A binder for this site must cover the side chains of a β-sheet, where aromatic and aliphatic groups lie among serines and basic residues, without burying any charge or polar group that lacks a partner. The target is a DUF2914 domain-containing protein from unclassified Elusimicrobiota, and the starting design is a 78-residue minibinder that meets it with two helices.

Target sequence: MKMIAMLIGLSLGVAAWAQAPADPMKTGSAVTTVKVERMVAATGVKDREPVGEAATFDAGLFRVYCWSLVRAESVPAAIKHAWHLDGKKVSEIPLAINYARTRTWSSKAVRAGNWKVSAVTEAGEVLSSVSFTVTAAPAQ

Starting binder: NEEDEEEKRDLIEYLEILIMDLEEIREEIQIVEERIREEPDPEDEEELQRLKNQERELKTDIKDAIEDIREIEERMNQ

Modelled complex:
């Protein structure tokens, strides 16, 4: 009976771990061990690092970045950046996590108000959040 | 009324910024797509996906801003 398992092990057969003696209590994506080590709002990203980290921005800047450093015990994984303006969700931006320690970011055009960006799992668990304020341009 | 006119003006300015951002994103997408066509690179593929996500979000933001402006205009005509 030996055999064959050897030559298959290099591709799809190995993936069978996820499906073979499936412990009923362990369904695929239920174990998502992803943590956010650092999360900041910034004016930009350069060389995969945040630039101009702040908690308050002028609306004249037009675009704010949310940068996060994510640790994953198992890759590939995924998170989202959920952007809120004044308590209302305005966007969810999917981000791939392809490394055990991944620097990833999203950005949006902004307007005056109170912003919050949350890093969330595919299941909707909030891992981390950052808040910032965008101050209005002078009234004309 | 004056509050509606000010809100509309602010949204129009915001919409103009969104449109400029959309055009910039589309140009960046073209540049990255050409680079990938010349030489596939995993980092360029990741950047392309980020840019395409941004493009989709900008299109949604533009649509929402237009709808908000239209709603204000309807209020002002009542």
């Amino acid at each position: 009976m030996k055999m064959i398992a050897m030559l298959i092990g290099l591709s799809l057969g190995v993936a069978a771990w996820a499906q073979a003696p499936a412990d009923p209590m362990k369904t695929g994506s239920a174990v998502t061990t992803v943590k956010v080590e650092r999360m900041v709002a910034a004016t930009g990203v350069k060389d995969r690092e945040p630039v101009g980290e702040a908690a308050t921005f002028d609306a004249g800047l037009f675009r704010v970045y949310c940068w996060s450093l994510v640790r994953a015990e198992s890759v590939p994984a995924a998170i989202k950046h959920a952007w809120h303006l004044d308590g209302k969700k305005v966007s969810e931006i999917p981000l791939a996590i392809n490394y055990a320690r991944t620097r990833t970011w999203s950005s949006k055009a902004v307007r005056a108000g109170n912003w919050k960006v949350s890093a969330v799992t595919e299941a909707g668990e909030v891992l981390s959040s950052v808040s910032f304020t965008v101050t209005a341009a002078p009234a004309q | 009324n004056e509050e509606d006119e000010e809100e509309k003006r602010d949204l129009i300015e915001y919409l103009e910024i969104l449109i400029m951002d959309l055009e910039e994103i589309r140009e960046e997408i073209q540049i990255v797509e050409e680079r990938i066509r010349e030489e596939p690179d995993p980092e360029d593929e990741e950047e392309l996906q980020r840019l395409k996500n941004q493009e989709r979000e900008l299109k949604t933001d533009i649509k929402d801003a237009i709808e908000d402006i239209r709603e204000i205009e309807e209020r002002m005509n009542q």

All structures and binding changes here are computed rather than measured, each outcome reflecting how a structure prediction model rates that variant's interface.

Initially, binder helix 1 places Tyr14 against target Ala109 and Arg111, Ile17 against target Phe62, and Asp21 in a salt bridge with target Arg63. Helix 2 runs along the strands, from binder Glu46 at target Asn98 to binder Asp61 at target Lys108. All mutations are in the binder, and each trial is built on and compared with the best design so far.

Trial 1, p.Val32Ala + p.Gln54Glu + p.Glu57Gly, is predicted to bind more weakly. Beforehand, binder Gln54 hydrogen-bonds to target Ser107, binder Glu57 bonds to target Ser91 and rests on Ile93, and binder Val32 makes no lasting contact. The variant cannot be placed reliably. Glycine may destabilise the helix, but the three effects cannot be separated.

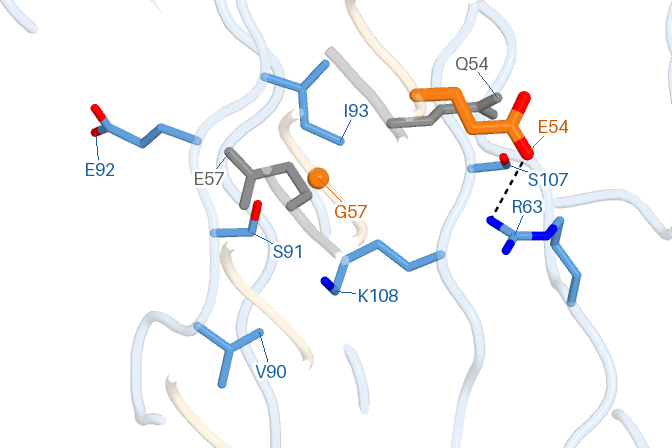
The p.Gln54Glu + p.Glu57Gly sites near target Ser91, Ile93 and Ser107, with old side chains in gray, new ones in orange and target residues in blue. Only one of the repeated predictions is pictured each time, with dashes for its possible hydrogen bonds; the text counts only contacts that most of the models share.

In trial 2, p.Ile17Val + p.Asn53Lys + p.Glu57Arg, predicted binding also weakens. The original residues respectively touch target Phe62, bond to the backbone of Pro94 and engage Ser91 and Ile93, whereas the variant's placement is uncertain. Added positive charge may be unwelcome near target Lys108.

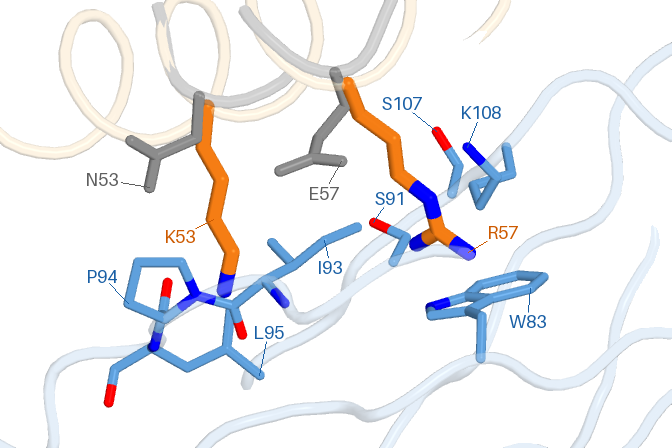
The p.Asn53Lys + p.Glu57Arg sites, overlaid on the earlier pose, with target Ser91, Ile93, Pro94 and Lys108.

Trial 3 makes p.Glu57Lys alone and is predicted to bind more weakly. No dependable arrangement replaces the glutamate's contacts with target Ser91 and Ile93. This suggests that a long, positive side chain fits poorly here, and the starting design is retained.

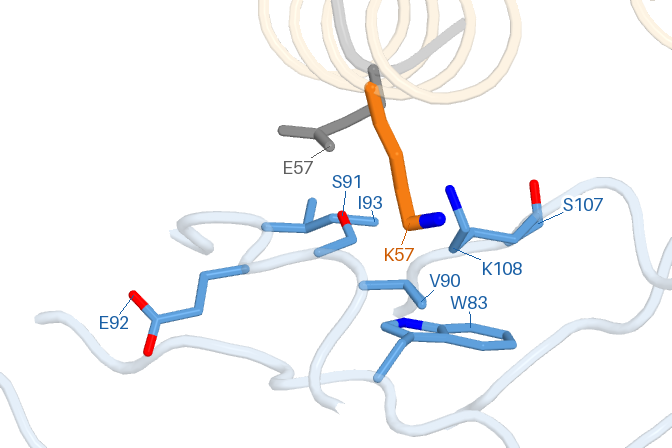
The p.Glu57Lys site, overlaid on the earlier pose, with target Ser91, Ile93 and Lys108.

With p.Ile17Phe + p.Leu58His + p.Asp61Ser, trial 4 is predicted to bind more tightly. Binder Phe17 keeps the contact with target Phe62 and also reaches Ala109. Binder His58, like the leucine, only grazes target Arg63, and now brushes Ala109 too. Binder Ser61 exchanges the salt bridge to target Lys108 for a hydrogen bond. No single mutation can be credited, and all three are carried forward.

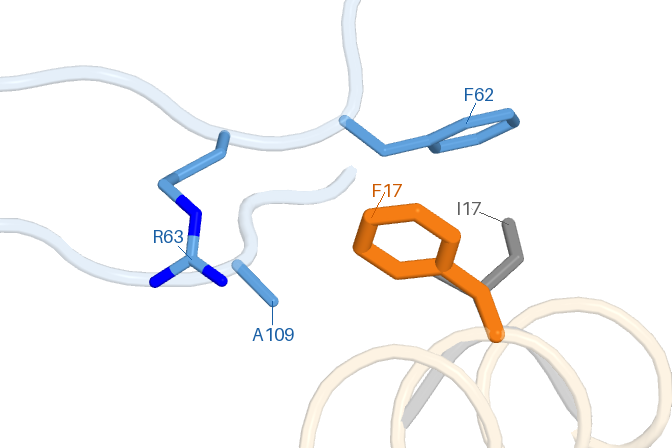
The p.Ile17Phe site with target Phe62, Arg63 and Ala109.

Trial 5, p.Glu57Ala, yields tighter predicted binding and is kept. In the preceding design, binder Glu57 lies against target Ser91, Ile93 and Lys108, forming a salt bridge with the lysine; alanine touches only Ile93. The binder shifts, so that its Asp21 meets target Ala109 and bonds to that backbone, its Glu24 pairs with target Arg63, and its Phe17 leaves target Ala109. A small, helix-favouring side chain plausibly allows a fit worth more than the lost ion pair.

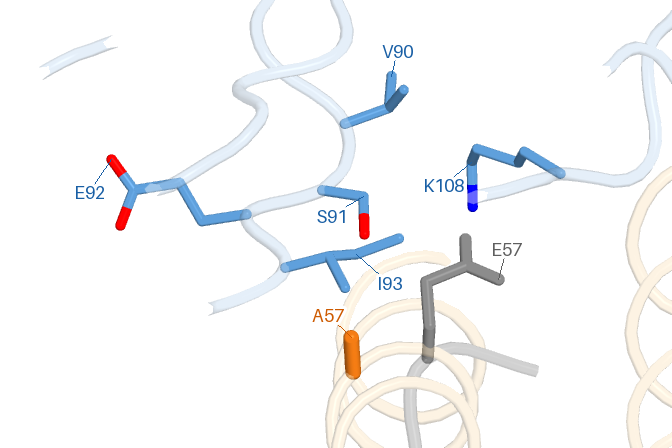
The p.Glu57Ala site with target Ser91, Ile93 and Lys108.

Trial 6 introduces p.Gln54Ile, and the variant is predicted to bind far more weakly. Binder Gln54 rests on target Ile93 and Ser106 and hydrogen-bonds to both the backbone and side chain of Ser107. Isoleucine cannot make those bonds and, in this background, finds no stable contact in return, which may explain the loss. The salt bridge from binder Glu28 to target Arg63 also disappears.

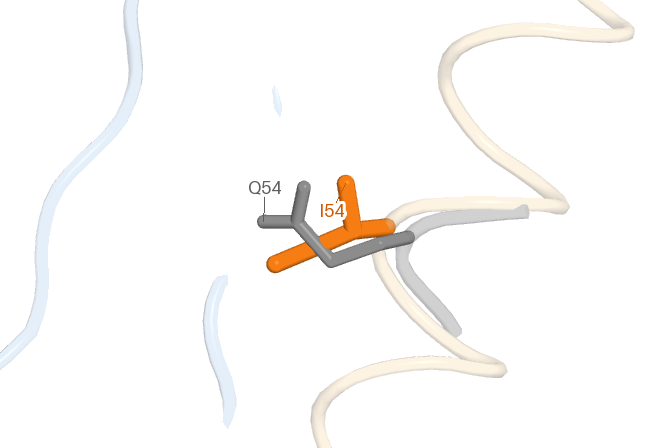
The p.Gln54Ile site, with the previous binder overlaid on the new pose and no target residue near enough to draw.

For p.Ala65Val, in trial 7, the prediction is far tighter binding, and this becomes the best design so far. Neither residue touches the target consistently, and binder Glu28 loses its salt bridge to target Arg63, so the contacts do not explain the gain. Better packing within the binder is one conjecture.

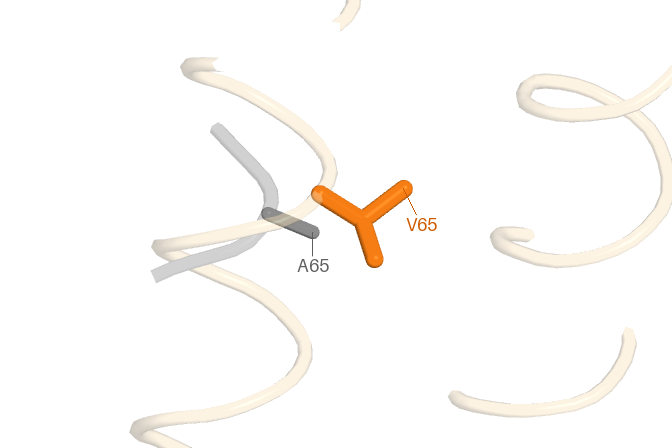
The p.Ala65Val site, with no target residue within drawing range.

Trial 8, p.Glu47Gln + p.Gln54Tyr, is predicted to bind far more weakly. Binder Glu47 only skims target Trp105, whereas binder Gln54 is bonded to target Ser107, and the variant has no trustworthy placement. A tyrosine too bulky for the space beside target Ile93 and Ser106 is the likelier cause, though it is not isolated.

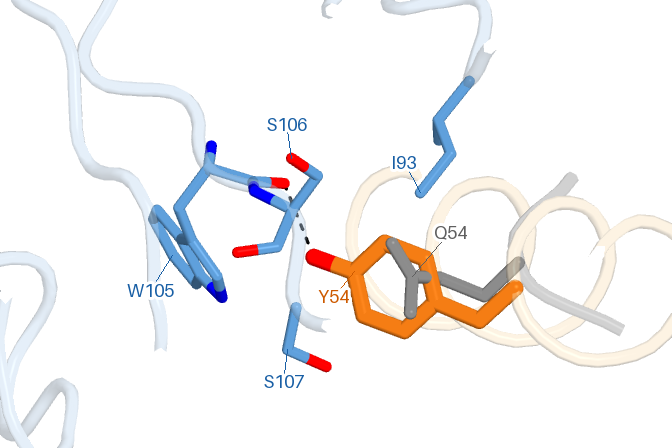
The p.Gln54Tyr site with target Ile93, Trp105, Ser106 and Ser107.

In trial 9, p.Pro42Gly leaves predicted binding about the same and is not adopted. Neither residue holds a target contact. Elsewhere, binder Glu46 gains a hydrogen bond to target Asn98, while binder Glu24 slips off target Phe62.

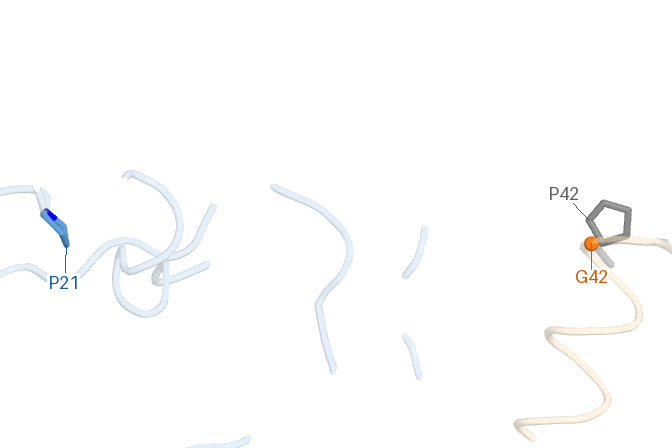
The p.Pro42Gly site with target Pro21.

Trial 10, p.Glu46Asp, is likewise predicted to bind about as tightly and is not kept. The shorter acid preserves the hydrogen bond and packing with target Tyr99 and adds a bond to Asn98, while binder Glu24 again leaves target Phe62. The target loop appears to accept either carboxylate.

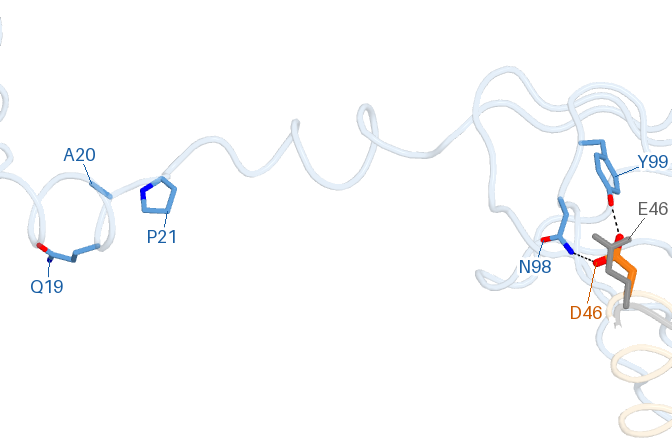
The p.Glu46Asp site with target Pro21, Asn98 and Tyr99.

Trial 11 combines p.Glu24Val + p.Pro42Arg, and predicted binding falls sharply. Binder Val24 touches target Phe62 and Arg63 but cannot replace the glutamate's salt bridge to the arginine, while binder position 42 stays out of steady contact. Binder Phe17 gains target Arg111, but binder Tyr14 loses its hold on target Ala109 and Val110. Loss of the ion pair may unseat helix 1, although a contribution from binder Arg42 cannot be excluded.

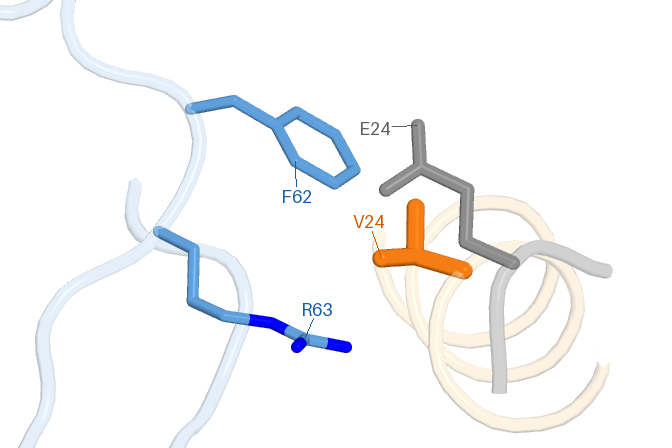
The p.Glu24Val site with target Phe62 and Arg63.

The variant of trial 12, p.Leu11Gln + p.Phe17His + p.Glu43Gln, is predicted to bind far more weakly. The binder docks differently, with its residue 17 moving from target Phe62 to hydrogen-bond with Thr104 and the backbone of Trp105. The faint contacts of binder Leu11 with target Arg111 and of binder Glu43 with target Arg48 vanish. Histidine may be too polar a partner for target Phe62, but it is one of three changes.

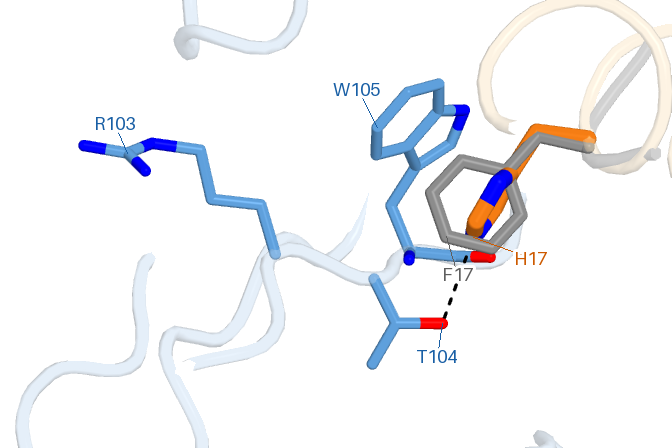
The p.Phe17His site, with the previous binder overlaid on the new pose, beside target Arg103, Thr104 and Trp105.

Trial 13, p.Asp44Asn, gives weaker predicted binding, so the trial 7 design still stands. The mutation removes a negative charge, but neither residue engages the target steadily, and the contacts offer no explanation.

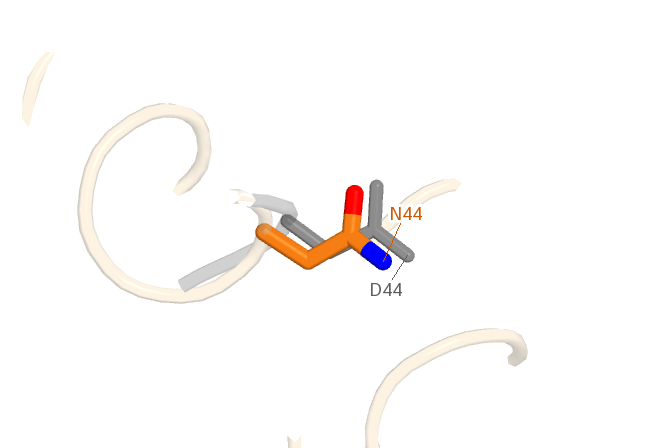
The p.Asp44Asn site, with no target residue close enough to show.

In trial 14, p.Phe17Val + p.Gln54Ile is predicted to bind more tightly, and both mutations are carried forward. Binder Val17 stays on target Phe62, and binder Ile54 gives up the bonds to target Ser107 but keeps the packing against Ile93 and Ser106. Binder Leu18, Glu28 and Glu46 gain contacts with target Ala109, Arg63 and Asn98 respectively, while binder Arg50 loses its bond to the backbone of target Trp105. The isoleucine that finds no partner in trial 6 is now accompanied by binder Val17 and Val65, so its value seems to depend on whether the rest of the binder seats it against the sheet.

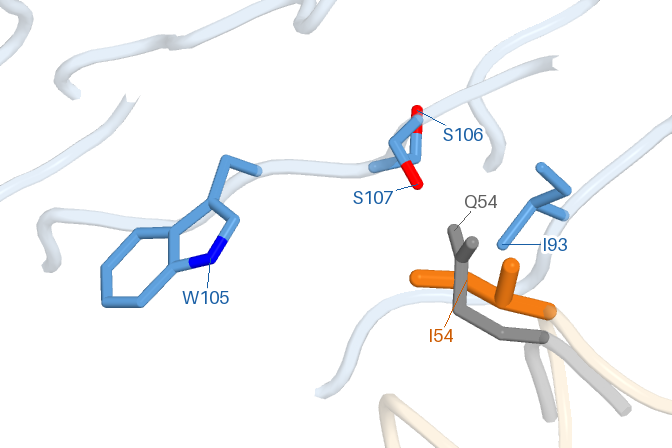
The p.Gln54Ile site with target Ile93, Trp105, Ser106 and Ser107.

With p.Leu18Tyr + p.Glu46Leu + p.Ser61Leu, trial 15 is predicted to bind far more weakly. Binder Ser61 had hydrogen-bonded to target Ser91, Lys108 and the backbone of Val90, and binder Glu46 to target Asn98 and Tyr99. Leucine side chains can make none of these bonds, and tyrosine may crowd target Ala109 where binder Leu18 fitted. The variant's position is unresolved, and any of the three could be responsible.

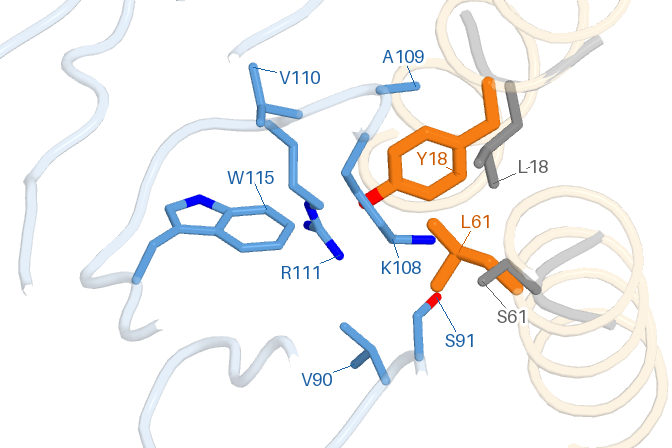
The p.Leu18Tyr + p.Ser61Leu sites, overlaid on the earlier pose, with target Val90, Ser91, Lys108 and Ala109.

Trial 16, p.Val17Asn, greatly weakens predicted binding. Valine lies against target Phe62, whereas the asparagine variant cannot be docked with confidence. Because the two side chains are similar in size, the result points to a need for nonpolar surface against this ring.

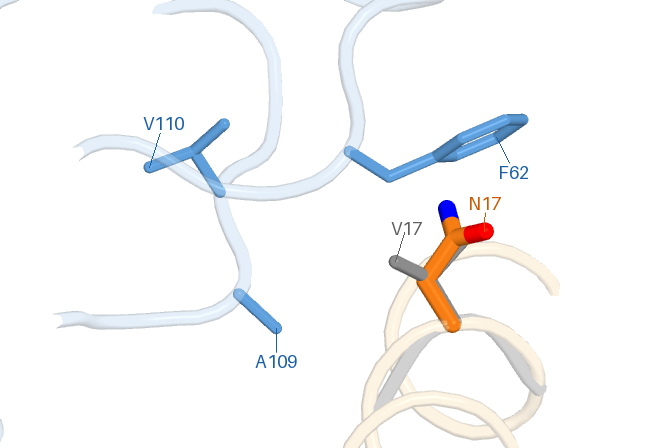
The p.Val17Asn site, overlaid on the earlier pose, with target Phe62, Ala109 and Val110.

The best design overall is that of trial 14, which differs from the start by p.Ile17Val + p.Gln54Ile + p.Glu57Ala + p.Leu58His + p.Asp61Ser + p.Ala65Val. It is predicted to bind far more tightly than the starting design, through a confidently modelled interface.

Final binder: NEEDEEEKRDLIEYLEVLIMDLEEIREEIQIVEERIREEPDPEDEEELQRLKNIERAHKTSIKDVIEDIREIEERMNQ

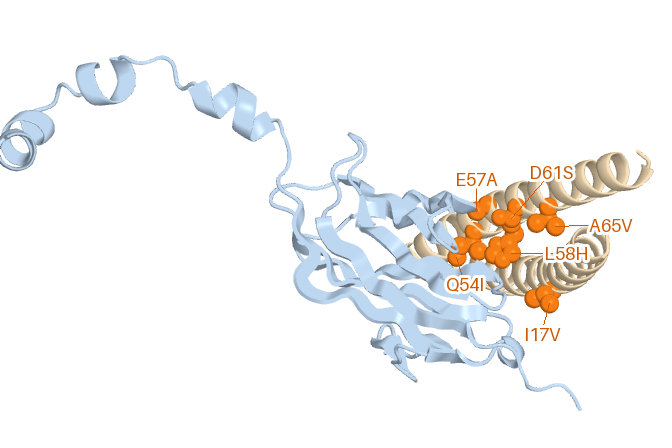
The final complex, with the target in pale blue, the binder in pale orange and side chains that differ from the start as orange spheres.

On helix 1, the predictions favour a nonpolar residue at position 17, which joins binder Met20 on target Phe62, while binder Tyr14 and Leu18 cover target Ala109. Acids at binder positions 21, 24 and 28 pair with target Arg63, although the bridge from 28 appears dispensable. On helix 2, they favour alanine at 57 against target Ile93, with glutamine or, in a suitable background, isoleucine at 54. Either acid serves at 46, and serine at 61 supplies hydrogen bonds. Binder Arg50, Asn53 and His58 complete the interface at target Trp105, Pro94 and Lys108 respectively, and valine is preferred to alanine at 65 despite making no steady contact.

The predictions argue against a polar residue at 17, a positive charge at 57 and asparagine in place of the acid at 44. Less certainly, because the evidence comes from combined mutations, they also disfavour removing the acids at 24 and 46, or placing tyrosine at 18 or 54 or leucine at 61.